Q: The target is the peroxiredoxin C-terminal domain-containing protein from Acariformes.
Target sequence: MLDANASNTLTVRAVFIIGPEKKVRAVISYPASTGRNFDEILRVVDSLQVTDKKQGLVTPVEWKVGGEYLVKPGCDAPKDARVVPLPSGKEYLKFTKGGD
Starting binder, a nanobody, numbered straight along the chain: QVQLQESGGGLVQAGSSLRLACAATGSTSSIHLMGWYRQAPGKQRGMVAIIFIDGMTDYADSVKGRFTISRDNAKNTVYLQMNSLKPEDTATYYCHALTLPNRGGRYEVNHYWGQGTQVTVSS

Structure prediction before any mutation:
Amino acid sequence: MLDANASNTLTVRAVFIIGPEKKVRAVISYPASTGRNFDEILRVVDSLQVTDKKQGLVTPVEWKVGGEYLVKPGCDAPKDARVVPLPSGKEYLKFTKGGD
Amino acid sequence: QVQLQESGGGLVQAGSSLRLACAATGSTSSIHLMGWYRQAPGKQRGMVAIIFIDGMTDYADSVKGRFTISRDNAKNTVYLQMNSLKPEDTATYYCHALTLPNRGGRYEVNHYWGQGTQVTVSS
């Protein structure tokens, strides 16, 4: 499963989130003056796990665990999707709780 | 709240280029997409180009290959490079931003519009 690793320098700390295939999935870099936020690290892990499992979904800006997902443009939307109209008339915004 | 300021409009000859800029200020952290729309007198406002936070873009058919939308995330500024301008491109160009504030796990959708910048293309 995904896990996080960290390294230190005099001014920078980094958290590496490594997937089960031993590939780097995300890097979060902090200046030495800023403590890491482990809730944020876990939030990123949760997002990666859901979107790996449900390939047609992404997490939107400011996403919190338990929040809605966006359906990728061009992917089929779940039955529960909430479609938000755009001024263009295009249906690029479809939200779902992740249900089937 | 988000404020949008357009710049770069003007009067040019057909075949010329212009670059519009739209600077976003205020509560910009939840911007999901920005775009350019245009409206000529007596016409409906229509989409020109959209850019999403992830860099995906879409264009009206009438501008594909001539116009390019881009974003400078560090400045919260979106650009429209307009090449090979035609008289039918004459319009007021409006910047649009859509924000997705998160309220209790549900996303609200808010729309913001700039004041517009005039582009006039003479033959």
């Amino acid at each position: 499963m995904l896990d996080a690793n960290a390294s230190n320098t005099l001014t920078v700390r980094a958290v590496f989130i490594i997937g089960p295939e031993k590939k780097v999935r995300a890097v979060i870099s902090y200046p030495a003056s800023t403590g890491r936020n482990f809730d944020e690290i876990l939030r990123v892990v949760d997002s990666l796990q859901v979107t790996d499992k449900k390939q047609g979904l992404v997490t939107p800006v400011e996403w919190k665990v338990g929040g809605e997902y966006l359906v990728k443009p061009g992917c089929d939307a779940p039955k529960d999707a909430r479609v938000v109209p755009l001024p263009s008339g295009k249906e690029y915004l479809k939200f779902t709780k992740g249900g089937d | 709240q988000v404020q949008l300021q357009e710049s770069g409009g003007g009067l040019v000859q057909a075949g010329s280029s212009l670059r519009l800029a739209c600077a976003a200020t205020g509560s910009t952290s939840s911007i999901h997409l920005m775009g350019w729309y245009r409206q000529a007198p007596g016409k409906q406002r229509g989409m020109v180009a959209i850019i999403f936070i992830d860099g995906m873009t879409d264009y009206a058919d009438s501008v594909k290959g001539r116009f390019t939308i881009s974003r400078d995330n560090a400045k919260n500024t979106v650009y429209l490079q307009m090449n090979s301008l035609k008289p039918e491109d004459t319009a007021t160009y409006y910047c649009h931003a859509l924000t997705l504030p998160n309220r209790g796990g549900r996303y609200e959708v808010n729309h913001y519009w700039g004041q517009g910048t005039q582009v006039t293309v003479s033959s």
Everything said here about structure or binding comes from computed models of the complex and how favorable their interfaces look, not from measurement. The first candidate carries the change Thr57Ile. Thr57 sits in the binder's CDR2 and has no steady contact with the target. What does isoleucine do there?

A: Predicted binding is improved, so Thr57Ile is carried forward. The new side chain has no steady target contact either. The one contact gained is elsewhere: the binder's Val109, in CDR3, now also rests against the target's Phe95. The benefit may be indirect, but the contacts do not really explain it.

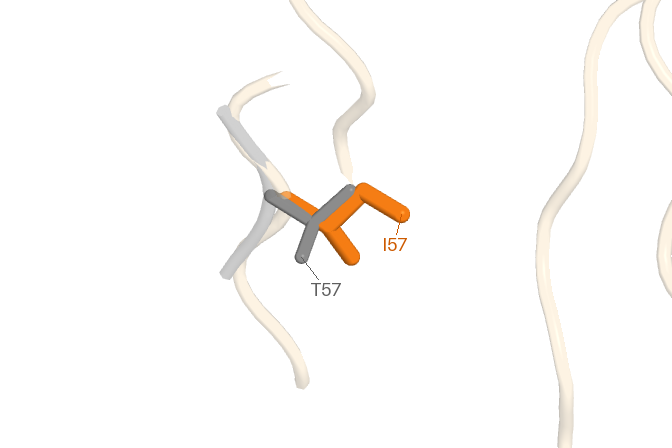
Close-up of Thr57Ile, with the old side chain in gray and the new one in orange; no target residue, which would be blue, is close enough to be drawn. Here and below, any dashes link polar atoms that lie close in one sampled model; a bond that most other predictions lack is treated as absent in the text.

Q: Now Phe52Trp, also in CDR2. Phe52 lies against the target's Tyr92, ring near ring. Does a larger aromatic help?

A: This change is predicted to diminish binding, and the running best keeps Phe52. Trp52 still touches Tyr92 and reaches the target's Leu86 as well, but the binder's Met56 loses its own contact with Tyr92. A likely reason is bulk: the larger ring may gain one neighbor while crowding out another.

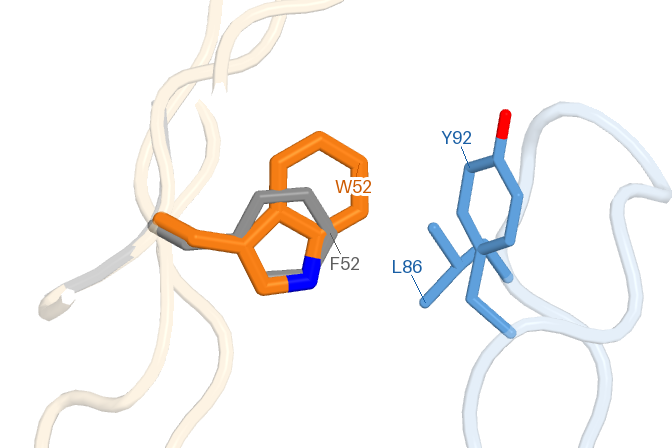
Close-up of Phe52Trp, with the target's Leu86 and Tyr92.

Q: The next candidate has Gly105Tyr, in CDR3. Gly105 has no side chain to offer, but its backbone hydrogen-bonds with the backbone of the target's Glu68. What happens when a large aromatic is added?

A: Predicted binding is essentially unchanged, so the glycine stays in the running best. The backbone hydrogen bond survives, Tyr105 lies against the target's Gly66 and Gly67, and the binder's Ile50 picks up a contact with Tyr92. Perhaps the tyrosine adds little because two glycines give its ring no side chains to hold on to.

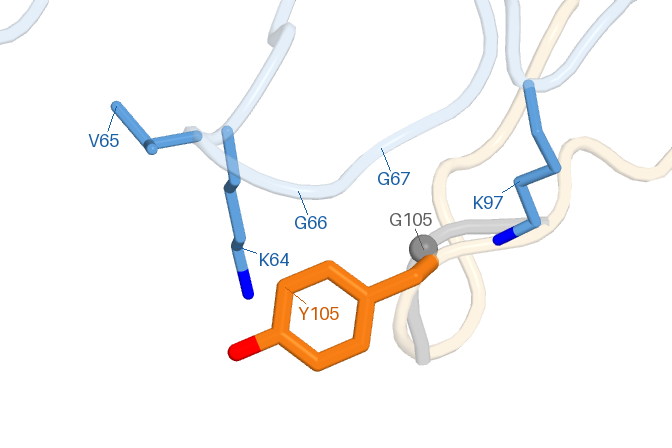
Close-up of Gly105Tyr, with the target's Lys64, Val65, Gly66, Gly67 and Lys97.

Q: In CDR1, Ser30Leu replaces a small polar residue with a larger greasy one. Ser30 only grazes the target's Val61 and Glu62. Is that a place for leucine?

A: Yes, according to the models: the predicted effect is positive, and Ser30Leu joins Thr57Ile in the running best. Leu30 itself still makes only light contact with Val61 and Glu62. Around it, the binder's Arg106 gains a contact with the oppositely charged Glu68, and the side chain of Tyr107 gains a hydrogen bond to the backbone of Pro60. In exchange, Ile53 loses Val61 and Tyr107 loses its contact with Trp63. A greasy side chain plausibly suits the neighborhood of Val61, though such light contact cannot account for the whole gain.

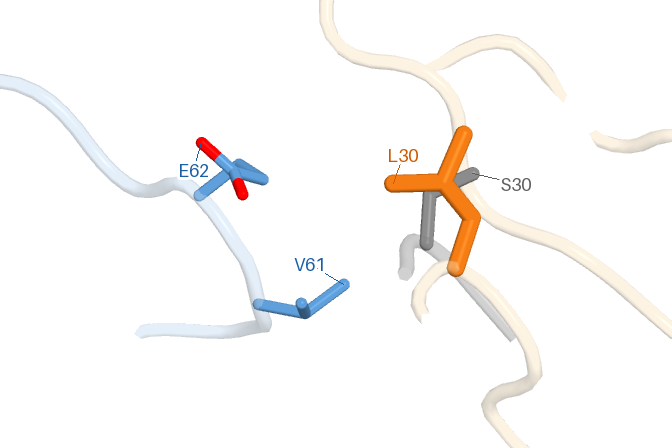
Close-up of Ser30Leu, with the target's Val61 and Glu62.

Q: His96Arg is next, in CDR3. His96 rests against the target's Pro87. Can a longer, positively charged side chain take over?

A: The modelled interaction gets much weaker, and His96 is kept. The prediction no longer settles on a trustworthy placement of the binder, so there are no new contacts to interpret. One possible reason is that arginine's length and full charge suit the spot beside a nonpolar proline poorly.

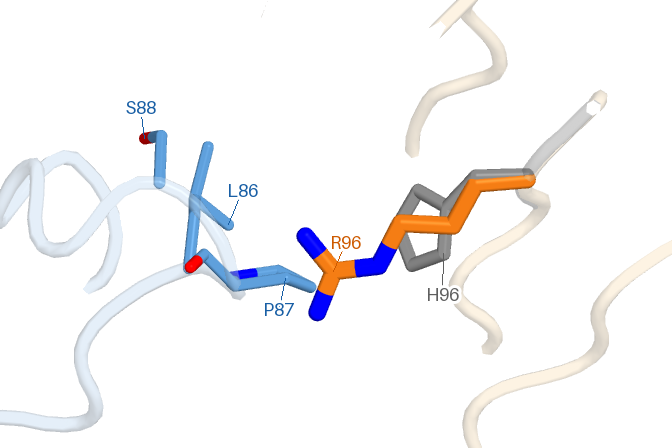
Close-up of His96Arg, the variant laid onto the earlier design's pose, with the target's Leu86, Pro87 and Ser88.

Q: Another CDR3 histidine, His111, also touches Pro87. The change is His111Gln, which keeps a polar side chain but loses the ring. Does the ring matter here?

A: Apparently not much: predicted affinity stays level, and the running best keeps its histidine. Gln111 still touches Pro87. Elsewhere the contacts trade places. Leu30 now rests on Val61 and the side chain of Tyr37 hydrogen-bonds to the backbone of Ser88, while Leu33 loses Leu86 and Met47 loses Lys90. The retained contact with Pro87 may be why so little changes.

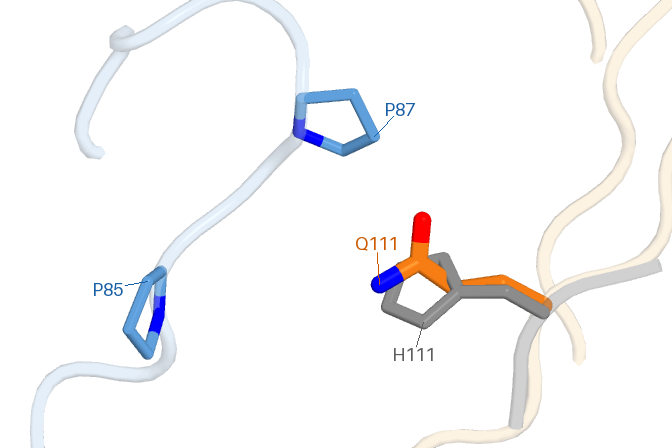
Close-up of His111Gln, with the target's Pro85 and Pro87.

Q: Back to position 30, where the running best has leucine in light contact with Val61 and Glu62. Leu30Ile keeps the greasiness and the size but moves the branch point. Is it an equal swap?

A: It is not; predicted binding is reduced, and Leu30 remains. Oddly, Ile30 touches Val61 and Glu62 more firmly than leucine does. Tyr37 also gains a side-chain hydrogen bond to the backbone of Ser88. But Met47 loses Lys90, Met56 loses Pro73, and Tyr107 loses its hydrogen bond to the backbone of Pro60. The different shape may cost more across the interface than it gains locally.

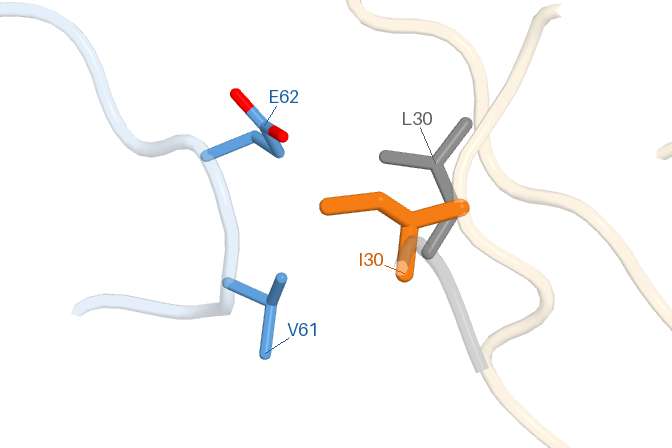
Close-up of Leu30Ile, with the target's Val61 and Glu62.

Q: Tyr107Gln concerns a busy CDR3 residue. The side chain of Tyr107 hydrogen-bonds to the backbone of the target's Pro60, Val61 and Trp63 and lies against Pro60, Val61, Glu68 and Phe95. Its own backbone hydrogen-bonds to Glu68 and Arg82. Could glutamine, also able to hydrogen-bond, stand in?

A: The change is predicted to diminish binding, so the tyrosine stays. Gln107 keeps both hydrogen bonds made by its backbone, but its side chain holds only the one to the backbone of Val61. It still touches Pro60 and Phe95, yet no longer Val61 or Glu68. Nearby, Leu30 gains Glu62 and Arg106 loses Glu68. Glutamine has no aromatic ring, which probably leaves it less surface to offer.

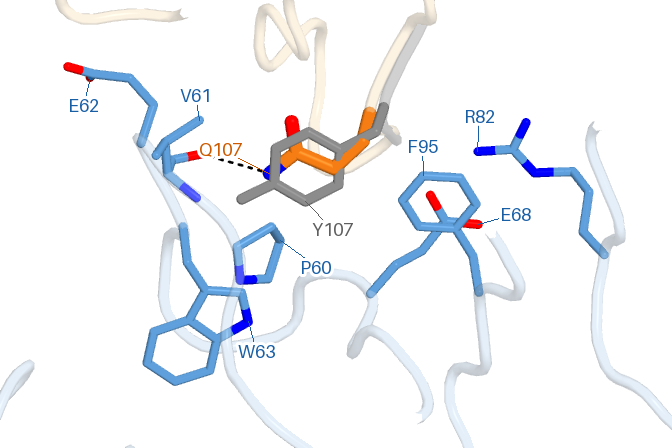
Close-up of Tyr107Gln, with the target's Pro60, Val61, Glu62, Trp63, Glu68, Arg82 and Phe95.

Q: Val109Ser is another CDR3 candidate. Val109 nestles among the target's Val84, Leu93 and Phe95. What if it becomes small and polar?

A: Predicted affinity is lower, and Val109 is retained. Ser109 merely brushes Val84 and loses Leu93 and Phe95 altogether. Tyr37 gains its hydrogen bond to the backbone of Ser88, without rescuing the result. The likely reason is simple: a small polar side chain gives three nonpolar neighbors little to hold.

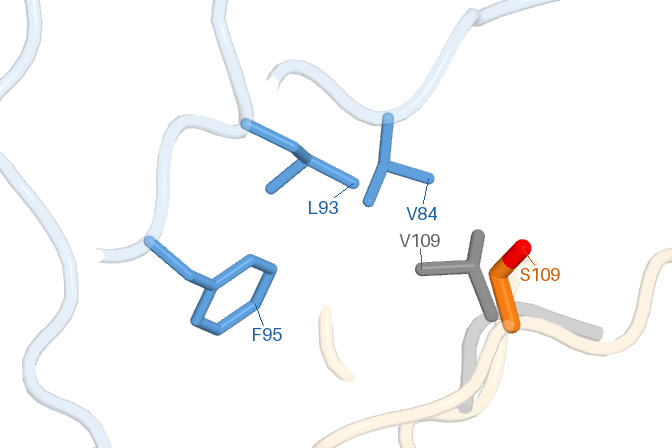
Close-up of Val109Ser, with the target's Val84, Leu93 and Phe95.

Q: In CDR1, Leu33 sits against the target's Leu86. Leu33Ile is a subtle change of shape. Does it matter?

A: It does in the models: the interaction gets weaker, and Leu33 is kept. Ile33 still touches Leu86. His32 gains Leu70 and Tyr37 again gains the backbone of Ser88, but Met47 loses Lys90 and Val109 loses Phe95. Since greasiness is much the same, the branched shape may simply fit less well.

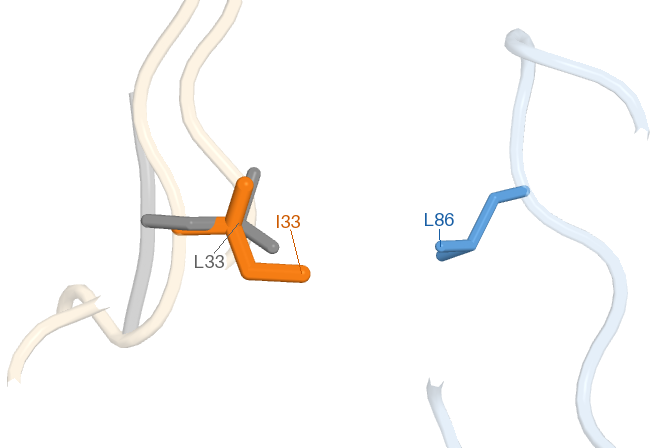
Close-up of Leu33Ile, with the target's Leu86.

Q: Next door is His32, which lightly touches the target's Leu70 and Leu93. The candidate has His32Asp, bringing in a negative charge. What follows?

A: The predicted effect is strongly negative, and His32 stays. Asp32 has only a slight touch on Leu93. The wider losses are notable: the side chains of Asn102 and Tyr107 give up hydrogen bonds to the backbone of Glu62 and Pro60 respectively, and Val109 loses Leu93. Tyr37 gains the backbone of Ser88. A charged group facing two leucines is a plausible cause, since neither can repay it for leaving water.

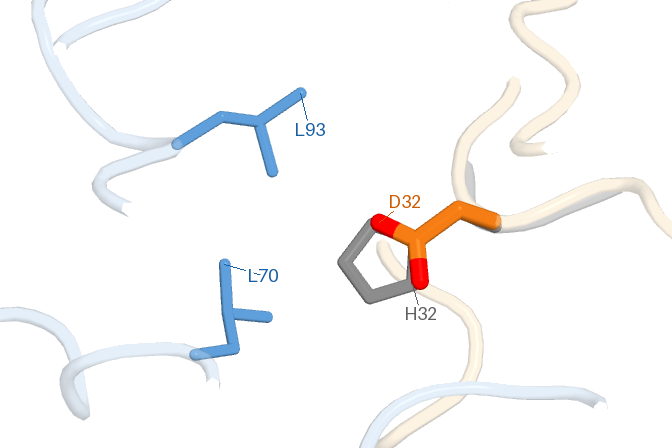
Close-up of His32Asp, with the target's Leu70 and Leu93.

Q: Pro101Val changes a CDR3 residue that has no steady contact with the target. Can it make any difference?

A: It can: this change is predicted to boost binding and is carried forward with Thr57Ile and Ser30Leu. Val101 makes no steady target contact either. However, Leu30 now rests on Val61 and His32 on Leu70, while Tyr107 loses its hydrogen bond to the backbone of Pro60. Proline restricts the backbone more than valine does, so the loop may settle differently, but the contacts do not prove it.

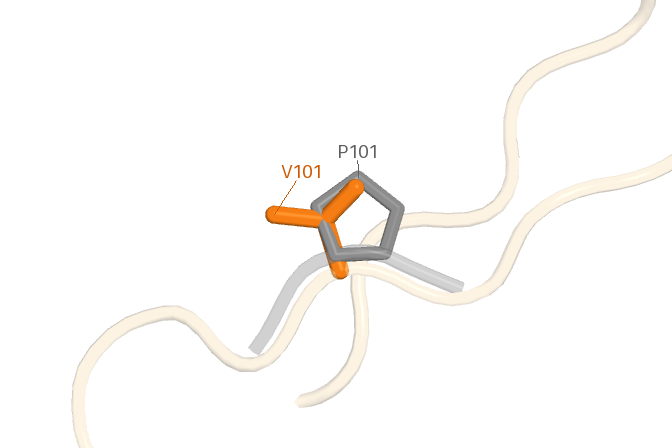
Close-up of Pro101Val; no target residue is close enough to be drawn.

Q: Ser29, in CDR1, hydrogen-bonds to the target's Glu62 in the starting model, but in the running best it just skims Val61. Does Ser29His find more to do?

A: Hardly: predicted binding is unchanged, and Ser29 stays. His29 makes slight contact with Val61 and Glu62, and nothing else shifts. The larger side chain probably remains too peripheral to matter.

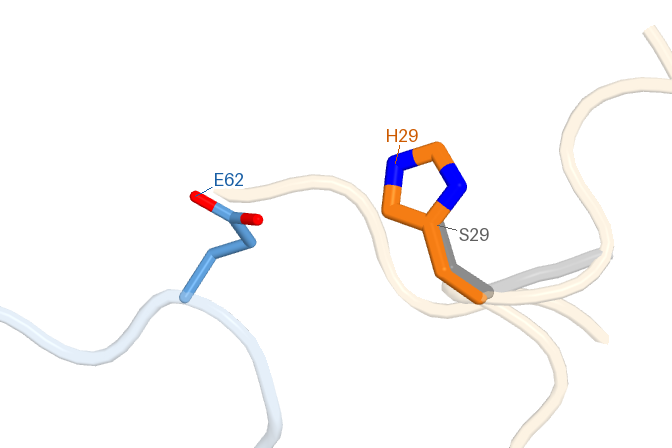
Close-up of Ser29His, with the target's Glu62.

Q: Position 111 returns with His111Asn, a smaller polar side chain where histidine touches Pro87. Is this one different from glutamine?

A: No, the outcome is again level, and the histidine is kept. Asn111 maintains contact with Pro87. Tyr37 gains the backbone of Ser88 and Ile50 loses Tyr92. This position seems to tolerate several polar side chains, as long as Pro87 stays covered.

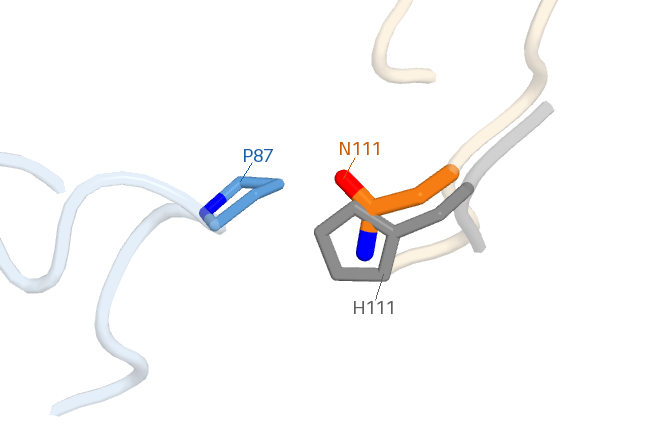
Close-up of His111Asn, with the target's Pro87.

Q: Val109Met keeps position 109 nonpolar but makes it longer. Valine touches Val84, Leu93 and Phe95. Is there room for more?

A: Predicted binding is reduced, so valine remains in the running best. Met109 touches the same three residues, and Tyr107 even regains its hydrogen bond to the backbone of Pro60. The contact list does not reveal the cost; a longer, more flexible side chain may fit this spot less neatly.

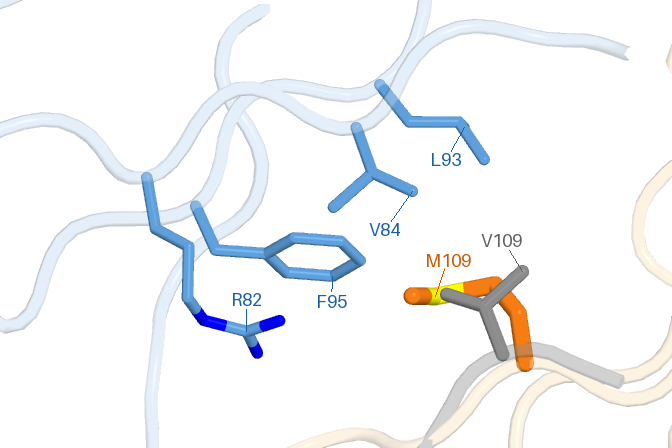
Close-up of Val109Met, with the target's Arg82, Val84, Leu93 and Phe95.

Q: Finally, Tyr107Ser. In the running best, the side chain of Tyr107 hydrogen-bonds to the backbone of Val61 and Trp63 and rests on Pro60, Glu68 and Phe95, while its backbone hydrogen-bonds to Glu68 and Arg82. What can serine preserve?

A: Not enough, it seems: predicted affinity is lower, and Tyr107 is kept. Ser107 retains the hydrogen bonds from its backbone and a contact with Phe95, and its side chain hydrogen-bonds to Glu68. Gone are its bonds to the backbone of Val61 and Trp63 and its contact with Pro60. Leu100 and Asn102 move onto Pro60 and Val101 onto Glu62, but Leu30 loses Val61, His32 loses Leu70, and Asn102 loses the backbone of Glu62. Serine is probably too small to fill tyrosine's place.

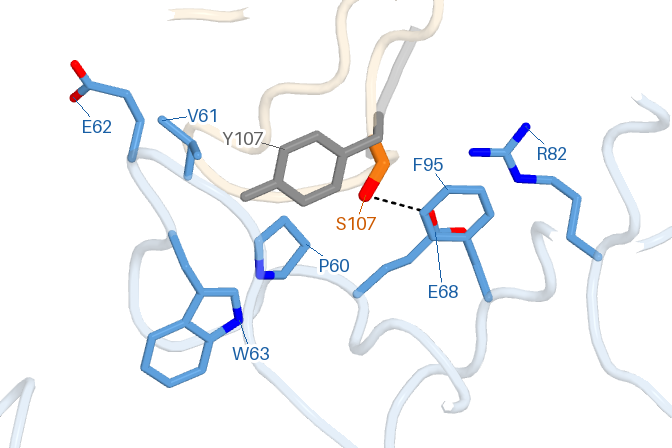
Close-up of Tyr107Ser, with the target's Pro60, Val61, Glu62, Trp63, Glu68, Arg82 and Phe95.

Q: Which design stands at the end, and what does this target want from a binder?

A: The overall best combines Thr57Ile, Ser30Leu and Pro101Val, and its predicted binding is far better than the starting design's.
Final binder: QVQLQESGGGLVQAGSSLRLACAATGSTSLIHLMGWYRQAPGKQRGMVAIIFIDGMIDYADSVKGRFTISRDNAKNTVYLQMNSLKPEDTATYYCHALTLVNRGGRYEVNHYWGQGTQVTVSS

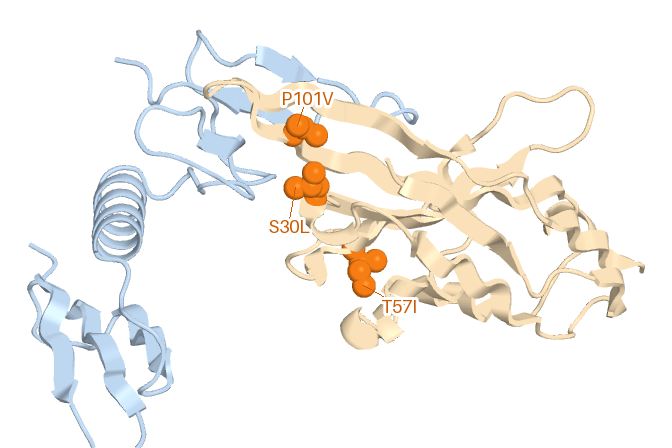
The whole final complex, with the target in pale blue, the binder in pale orange and the side chains that differ from the start as orange spheres.

Q: What lessons carry over to a new design?

A: The predictions favor a mostly nonpolar and aromatic binder surface with a few well-placed polar contacts. At 107, tyrosine is preferred: glutamine and serine both do worse, although each keeps the backbone hydrogen bonds. At 109, valine suits Val84, Leu93 and Phe95 better than either small, polar serine or longer methionine. Leucine is favored at 33, against Leu86, and at 30, near Val61; isoleucine does worse at both, so shape matters as well as greasiness. Phenylalanine at 52 is preferred to tryptophan beside Tyr92.

The two CDR3 histidines differ. Position 96 should not become arginine, whereas 111 accepts histidine, glutamine or asparagine against Pro87. At 32, aspartate is best avoided near Leu70 and Leu93. Positions 29 and 105 show no predicted gain from a larger side chain. Asp58 is also worth noting: it forms a modelled salt bridge with Lys90, though no change tests its importance.

Two broader cautions follow. More contacts do not guarantee a better prediction: Ile30 touches more than Leu30 yet does worse, and the hydrogen bond from Tyr37 to the backbone of Ser88 appears in several candidates, none of them improved. And residues without target contact can still matter, as isoleucine at 57 and valine at 101 suggest, for reasons the models leave open.